Student: The target is a phosphoesterase from Desulfatiglans: MKIGVIADTHLKRPDAFLRRAVEEYFDGADLILHAGDICTLEVLEAFGRRPFKAVAGNRDDRAVKARLPQRLLIEAEGLRIGLIHGWGAPWGIVGRLQGAFEGADAVVFGHTHRVLNQMENGVLYFNPGSFKGGWIAGGVRSLGILEVGDGIRGRIIRLGGG

The starting nanobody is: QVQLQESGGGLVQPGGSLRLSCAASGRTSSNDPMGWFRQAPGKGREFVASILRVLSRTDYTDSVKGRFTISRDNAKNTMYLQMNNLKPEDTATYYCARADILGYLGKEKNYAHWGQGTQVTVSS

A model of the two together, with the target as the first chain:
Amino acid sequence: MKIGVIADTHLKRPDAFLRRAVEEYFDGADLILHAGDICTLEVLEAFGRRPFKAVAGNRDDRAVKARLPQRLLIEAEGLRIGLIHGWGAPWGIVGRLQGAFEGADAVVFGHTHRVLNQMENGVLYFNPGSFKGGWIAGGVRSLGILEVGDGIRGRIIRLGGG
Amino acid sequence: QVQLQESGGGLVQPGGSLRLSCAASGRTSSNDPMGWFRQAPGKGREFVASILRVLSRTDYTDSVKGRFTISRDNAKNTMYLQMNNLKPEDTATYYCARADILGYLGKEKNYAHWGQGTQVTVSS
């Protein structure tokens, strides 16, 4: 099972770059996860007809916060994936997230604008980084892929030159 | 646990109208996508209509466009399918369904919860 992962798009409307990235990297994905800071519901139209789940982040507009949950638990291939935007400082965030999802095999989050692909005590902590990029992300735009089967394995895709 | 119950089916003459209802109970979100499917005897279950309130989007299979209208009353936790200008080809068991996934809702596999079905018969 292939899951596309994106966070921190920080858009008011879907733009051509987002649409191209979805077409190129999430083609064939069984599910897309958006970990928040979207920032409008209209942006989610960039996923087209692809199945997706999304959570609200701290920068999302009122419509997003009213219609999307703050956290979700997803079952995929018998495994459990927590989805949450996250909060607080970038350092220590894995410790803060450990209590957020009982029995999770992975926790997918955003917020910090920094990539993370780290196994901790049998749980994968996965942040696809910021799709927007900008100063906090060191100018790097990114998204992620989760491969779900016997376990969960994450991959970060850095957008632009290589 | 989500429970779905259809009602409003019956026998109607060609050109007639029916309104199907789908009452939901249990743990649900008013923003969960919902849809209608139908199954004629000897055929697979086919998509009819869906509603995704998060994106203010409705979708219909081509054969019902302009005749059927899907809607939702969040206060009553009920989804409706208004069926106008019914044809013999619309004869089927109609099922309501609820998804916990957003996006395209025309595929049966994307729905986690199903009702028992209600019979619609359009006599020629």
């Amino acid at each position: 099972m292939k899951i596309g992962v994106i966070a921190d798009t920080h858009l008011k409307r879907p733009d051509a770059f987002l649409r191209r990235a979805v077409e190129e990297y999430f083609d064939g994905a069984d599910l897309i996860l958006h970990a928040g800071d979207i920032c409008t519901l209209e942006v989610l139209e960039a996923f087209g007809r692809r199945p997706f789940k999304a959570v609200a982040g701290n920068r999302d507009d009122r419509a997003v916060k009213a219609r999307l949950p703050q956290r979700l638990l997803i079952e995929a291939e018998g495994l459990r994936i927590g989805l949450i935007h996250g909060w607080g400082a970038p350092w220590g965030i894995v410790g803060r997230l450990q209590g957020a999802f009982e029995g999770a095999d992975a926790v997918v989050f955003g917020h910090t604008h920094r990539v993370l692909n780290q196994m901790e005590n049998g749980v994968l902590y996965f942040n696809p980084g910021s799709f927007k990029g900008g100063w906090i992300a060191g100018g790097v735009r990114s998204l992620g892929i989760l491969e779900v089967g016997d376990g969960i394995r994450g991959r970060i895709i850095r957008l632009g030159g290589g | 646990q989500v429970q779905l119950q259809e009602s409003g089916g019956g026998l109607v003459q060609p050109g007639g109208s029916l309104r199907l209802s789908c009452a939901a109970s249990g743990r649900t979100s008013s923003n969960d996508p919902m849809g209608w499917f139908r199954q004629a005897p000897g055929k697979g279950r086919e998509f009819v209509a869906s509603i995704l309130r998060v994106l203010s989007r409705t979708d219909y299979t081509d054969s019902v466009k302009g005749r059927f209208t899907i809607s939702r009353d969040n206060a009553k936790n009920t989804m409706y399918l208004q069926m106008n200008n019914l044809k013999p080809e619309d004869t089927a068991t109609y099922y309501c369904a609820r998804a916990d996934i957003l996006g395209y809702l025309g595929k049966e596999k994307n729905y986690a919860h199903w009702g028992q079905g209600t019979q619609v018969t359009v006599s020629s």

Tutor: All structures and outcomes here are computed predictions, with no experimental check behind them.

Student: Numbering each chain sequentially, the first design is L102→V in the nanobody's CDR3. What does it do?

Tutor: The starting nanobody has no reliable placement, so L102 has no known partners. Valine is predicted to impair binding. Its placement is also uncertain, leaving no contacts to explain why.

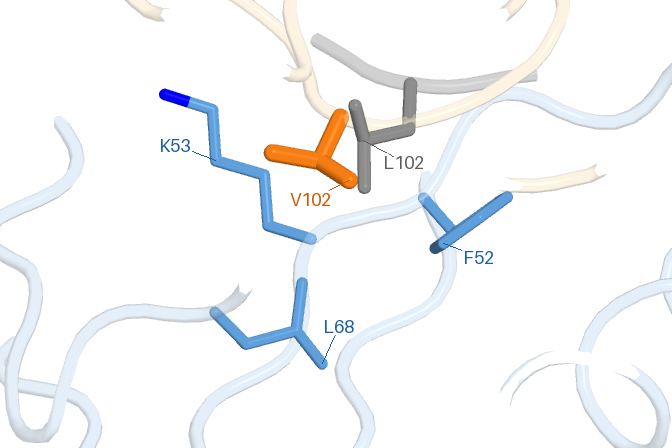
L102→V near F52, K53 and L68, with the old side chain gray, the new one orange and target residues blue. Only one of the repeated predictions is pictured each time, with dashes for its possible hydrogen bonds; the text follows the consensus of the predictions, so the two can differ.

Student: What about L102→N at the same spot?

Tutor: This is predicted to improve binding, and it becomes the baseline. The nanobody now has a defined position. N102 rests against target F52, pairs with it backbone to backbone, and also hydrogen-bonds to that backbone through its side chain, which may help fix the loop in place.

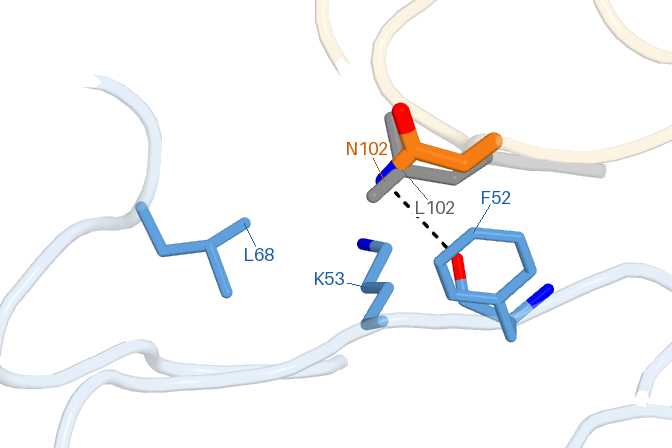
L102→N beside target F52, K53 and L68.

Student: And N110→E, farther along CDR3?

Tutor: N110 has no consistent contact with the target. Even so, glutamate is predicted to impair binding greatly, and the placement becomes unreliable. The contacts offer no explanation.

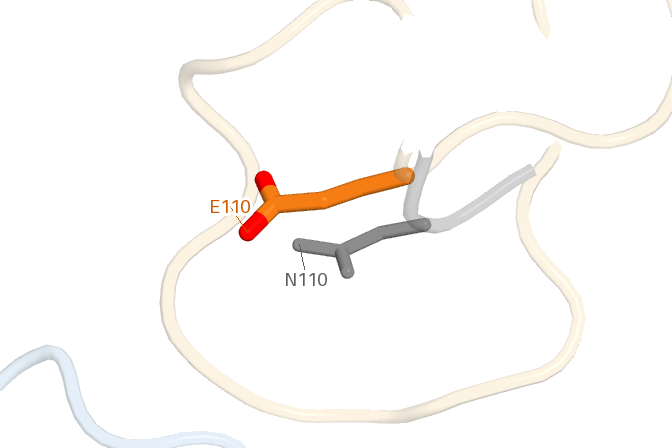
N110→E, with no target residue close enough to draw.

Student: How does D59→W in CDR2 fare?

Tutor: D59 also lacks a steady partner. The mutation is predicted to impair binding severely, leaving no trustworthy arrangement from which to read a cause.

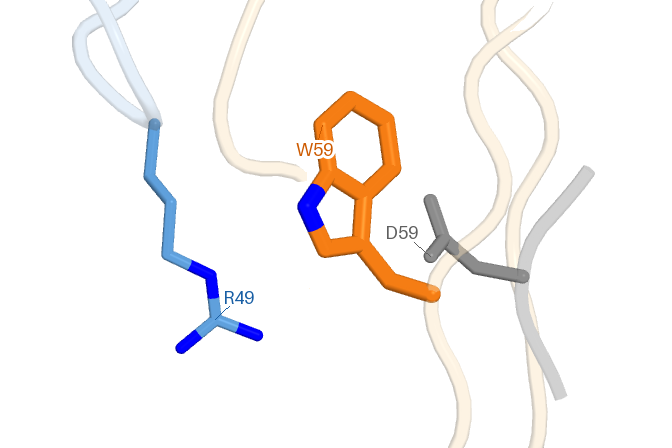
D59→W near target R49.

Student: Suppose we take N102→D?

Tutor: N102 is the residue hydrogen-bonded to target F52. Aspartate is predicted to impair binding sharply, and the defined placement disappears. It has a similar shape but carries a charge and cannot donate a side-chain hydrogen bond, which probably suits this stretch of backbone poorly.

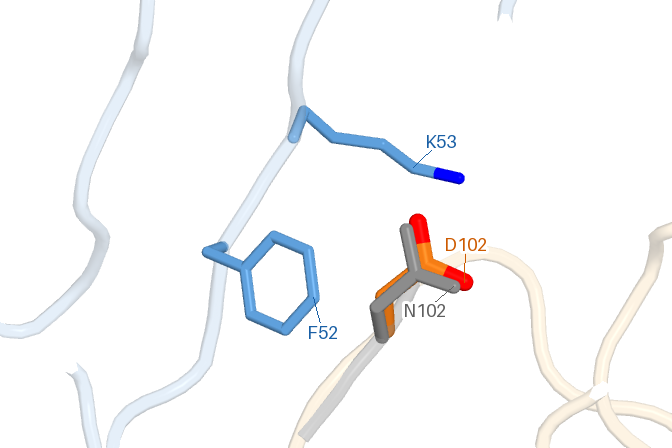
N102→D beside target F52 and K53.

Student: Next comes L55→R + S56→E + N102→W + Y104→W.

Tutor: Nanobody L55 and N102 touch target F52, S56 hydrogen-bonds to target R67, and Y104 lies against target R49, pairing with its backbone. Together the mutations are predicted to impair binding greatly. No dependable complex emerges, and the blame cannot be assigned to any one of them.

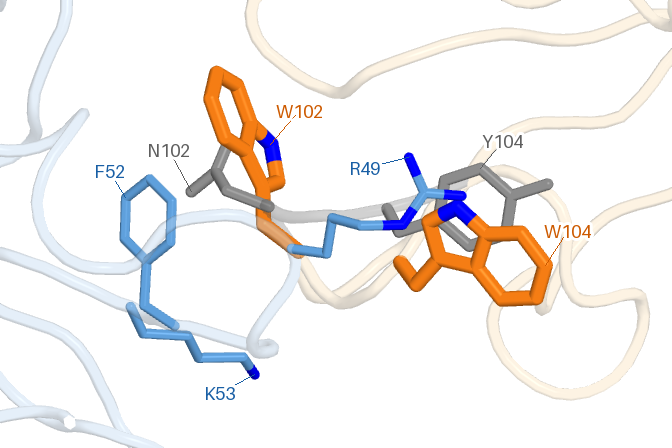
N102→W and Y104→W laid onto the baseline pose, near target R49, F52 and K53.

Student: What about L52→Q + D59→W + I101→L + N102→W?

Tutor: Nanobody L52 and D59 have no steady partners, I101 touches target L31, P51 and K53, and N102 holds target F52. This combination is predicted to improve binding greatly and is the new baseline.

W102 keeps the backbone pairing and spreads across target F52, K53, A54, L68 and P69. W59 meets target R49, L101 keeps isoleucine's partners, and Q52 stays out of contact. Nanobody V54 gains target F52 and L55 gains target L44 and E45, although N31 stops resting against R67 and Y104 loses its backbone bond. Broader nonpolar burial probably helps, but the credit is shared. D59→W was unfavorable alone, so its effect may depend on context.

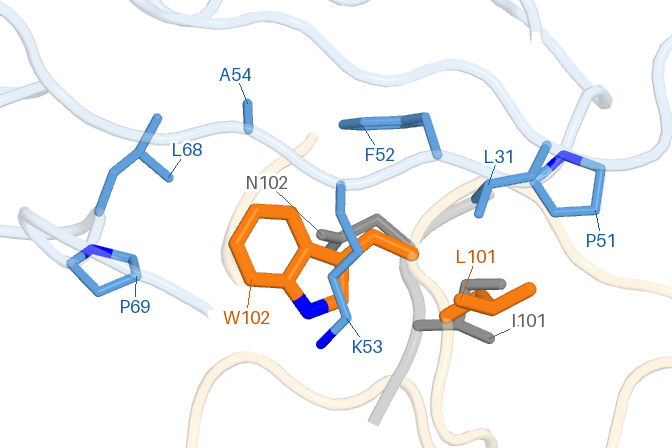
N102→W and I101→L with target L31, P51, F52, K53, A54, L68 and P69.

Student: From there, what does R53→W + W102→D + Y104→E + N110→F do?

Tutor: Nanobody R53 lies against target R67 despite their like charges, with a backbone hydrogen bond. W102 covers the patch around target F52, Y104 hydrogen-bonds to target E45 and touches G48 and R49, and N110 grazes target P51. Binding is predicted to be heavily impaired, with no settled placement. Replacing aromatic contacts with acids is a plausible cause, though nothing is isolated.

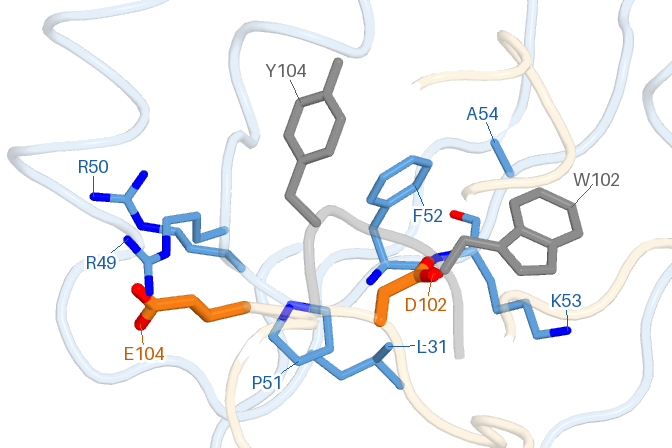
W102→D and Y104→E laid onto the baseline pose, with target L31 and R49 through A54.

Student: And V54→D + D100→E + W102→L + Y104→E?

Tutor: Nanobody V54 touches target F52 and L68, D100 has a backbone hydrogen bond with target K53, and W102 and Y104 sit as just described. The set is predicted to impair binding severely, and the placement is uncertain. It could put one acid against nonpolar residues and another near target E45 while shrinking residue 102; any of these might contribute.

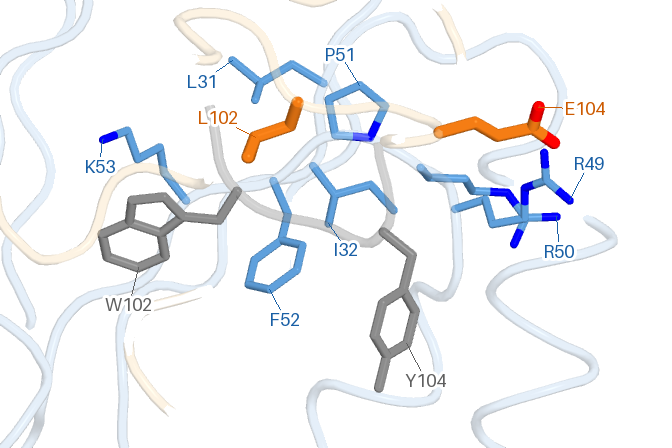
W102→L and Y104→E laid onto the baseline pose, with target L31, I32 and R49 through K53.

Student: What does N110→E do on the present baseline?

Tutor: N110 now just brushes target P51. Here glutamate is predicted to improve binding, so it is carried forward. E110 settles against P51, and nanobody V54 gains a backbone hydrogen bond with target R67. No salt bridge accounts for the gain. Since the same mutation was strongly unfavorable earlier, its value seems to depend on the surrounding interface.

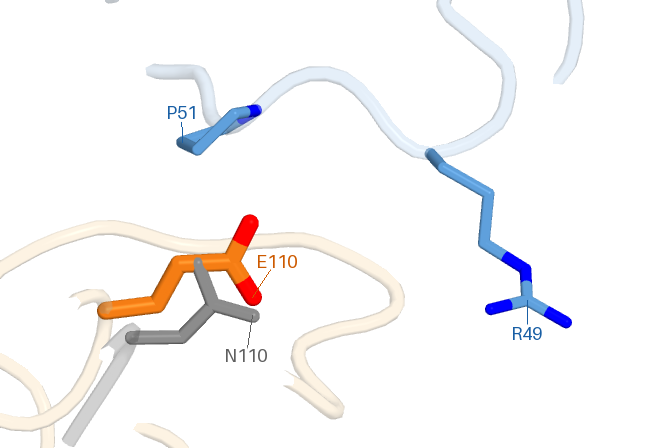
N110→E near target R49 and P51.

Student: How about R53→K + G103→T + Y104→K + L105→V?

Tutor: Nanobody R53 sits against target R67, G103 skims F52, Y104 engages E45 and R49, and L105 touches P51. These mutations are predicted to impair binding greatly, leaving the nanobody without a clear position. Losing the tyrosine ring or the glycine's flexibility could matter, but the effects cannot be separated.

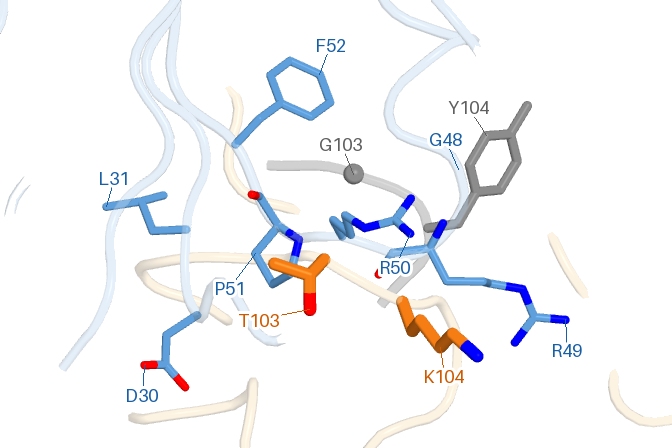
Y104→K and G103→T laid onto the baseline pose, with target D30, L31 and G48 through F52.

Student: And L105→V alone?

Tutor: Leucine reaches target P51, and swapping it for valine is predicted to impair binding substantially. V105 has no steady contact, and neighboring Y104 lets go of target E45. A new salt bridge from nanobody D32 to target K53 does not compensate. Leucine's length probably helps seat this part of CDR3.

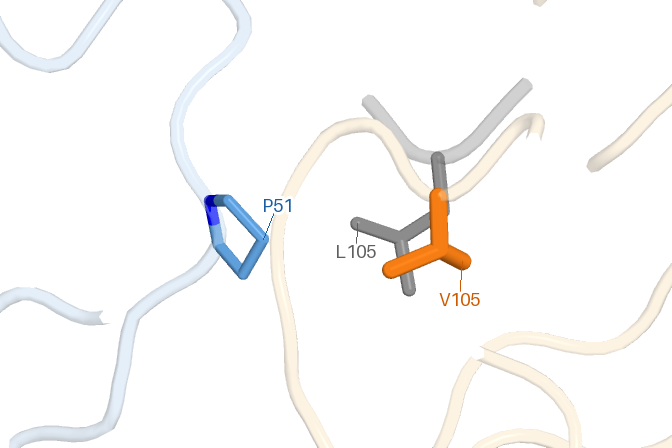
L105→V beside target P51.

Student: What happens with N31→S in CDR1?

Tutor: Nanobody N31 hydrogen-bonds to the backbone of target R67. Serine is predicted to impair binding by a wide margin. It keeps that bond, but nanobody V54 loses its own to R67, and W102 loses a contact it has in the baseline with target L72. The shorter side chain may shift the loops, though these changes only partly explain so large an effect.

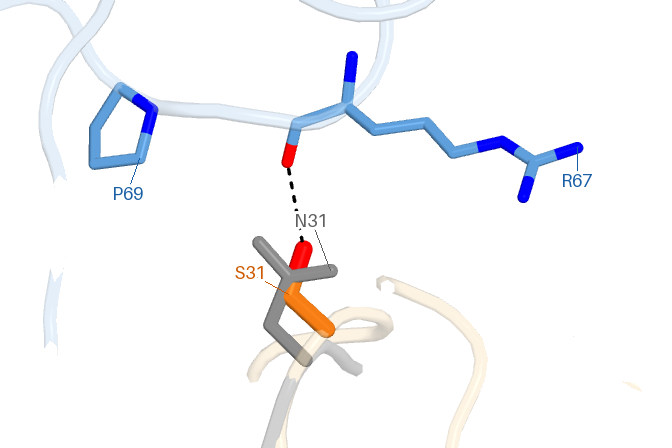
N31→S near target R67 and P69.

Student: And W102→L by itself?

Tutor: W102 spans target F52, K53, A54, L68, P69 and L72. Returning to leucine is predicted to impair binding greatly. L102 retains only F52, backbone pairing included. Nanobody N31 gains contact with target R67, but R53 no longer rests against it, and V54 loses both F52 and its bond to R67. This isolates tryptophan's advantage over leucine: its broad ring appears to fill the patch and support CDR2.

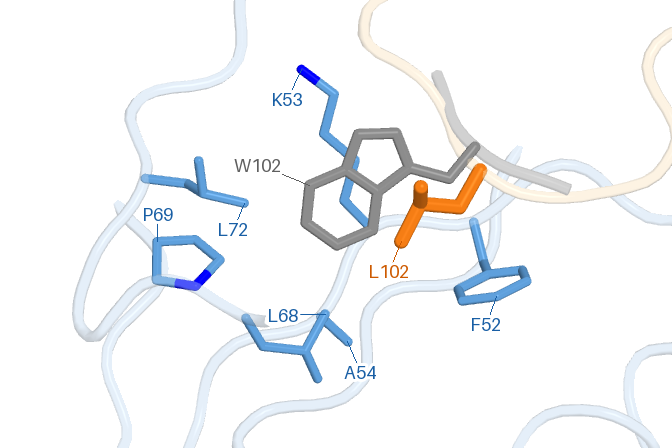
W102→L with target F52, K53, A54, L68, P69 and L72.

Student: What about L55→H in CDR2?

Tutor: Nanobody L55 lies against target E45 and F52. With histidine, binding is predicted to be severely impaired, and no reliable placement remains. A rigid, polar ring may fit poorly where leucine meets the phenylalanine.

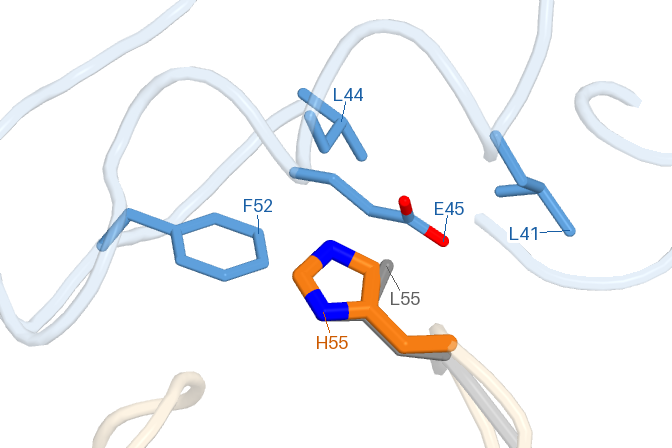
L55→H with target L41, L44, E45 and F52.

Student: And L55→I?

Tutor: This replaces the same leucine against target E45 and F52, and it is predicted to impair binding, though less than histidine. I55 keeps E45 but misses F52, and nanobody Y104 loses E45. Isoleucine is similarly nonpolar but branches nearer the backbone, so shape seems to matter too.

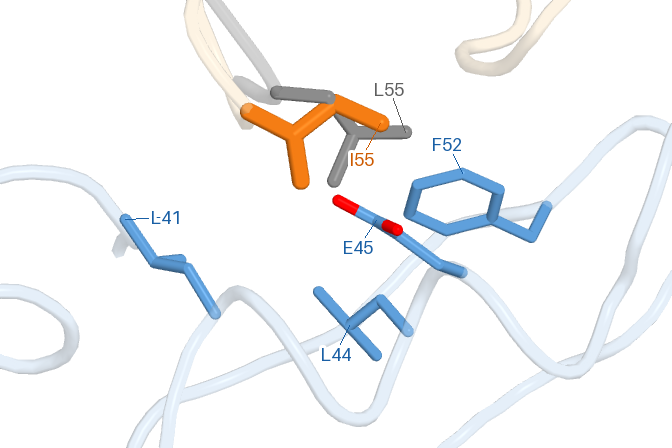
L55→I with target L41, L44, E45 and F52.

Student: What does R53→W + W59→D + L101→V + W102→L do?

Tutor: Nanobody R53 meets target R67, W59 meets R49, L101 touches L31, P51 and K53, and W102 covers the F52 patch. The combination is predicted to impair binding greatly. W53 keeps the R67 contacts, but D59 has no steady partner, V101 misses L31, and L102 holds only F52. Nanobody V54 trades target F52 and L68 for R67, and R57 loses its salt bridge to target E45. W102→L is damaging alone, so the other mutations' shares are unclear.

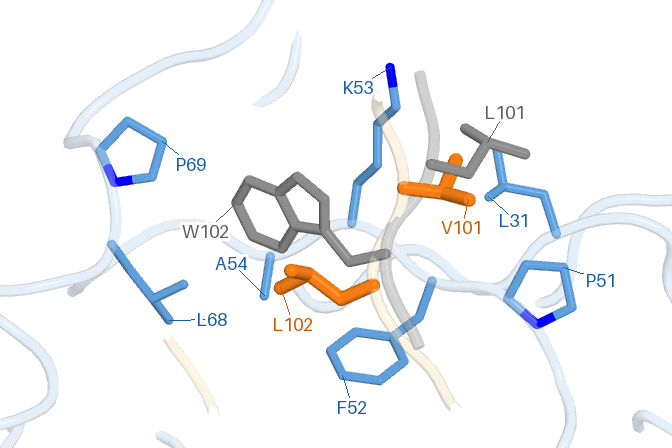
W102→L and L101→V with target L31, P51 through A54, L68 and P69.

Student: Which design comes out best overall?

Tutor: The one carrying L52→Q + D59→W + I101→L + L102→W + N110→E relative to the start. It is predicted to improve binding greatly, with a confidently modelled interface.

Its sequence is: QVQLQESGGGLVQPGGSLRLSCAASGRTSSNDPMGWFRQAPGKGREFVASIQRVLSRTWYTDSVKGRFTISRDNAKNTMYLQMNNLKPEDTATYYCARADLWGYLGKEKEYAHWGQGTQVTVSS

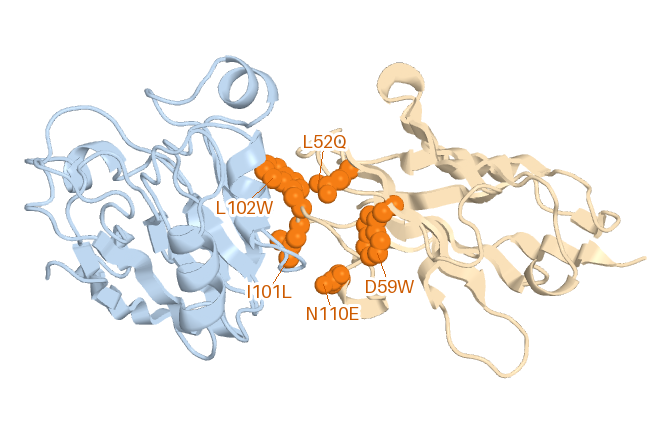
The final complex, with the target pale blue, the nanobody pale orange and side chains that differ from the start as orange spheres.

Student: So what does this target want from a binder?

Tutor: The predictions favor a large aromatic at nanobody position 102, paired with the backbone of target F52 and covering the largely nonpolar surface out to L68, P69 and L72. They favor leucine at 55 to reach F52 and at 105 to reach P51. Nanobody V54, L101 and W59 add contact with target F52 and L68, with L31, P51 and K53, and with R49 respectively, though their individual worth in this design is untested.

Polar contacts surround that core. Nanobody Y104 and R57 engage target E45, D100 bonds to K53, and N31, R53, V54 and S56 hydrogen-bond with R67. Asparagine is favored over serine at 31, and glutamate at 110 is favored only in the later interface.

The predictions argue against aspartate or smaller aliphatic residues at 102, histidine or isoleucine at 55, and valine at 105. Every combination replacing Y104 also fares badly, although none isolates it. Even conservative swaps deserve caution here, because a small change in shape can cost contacts elsewhere in the modelled interface.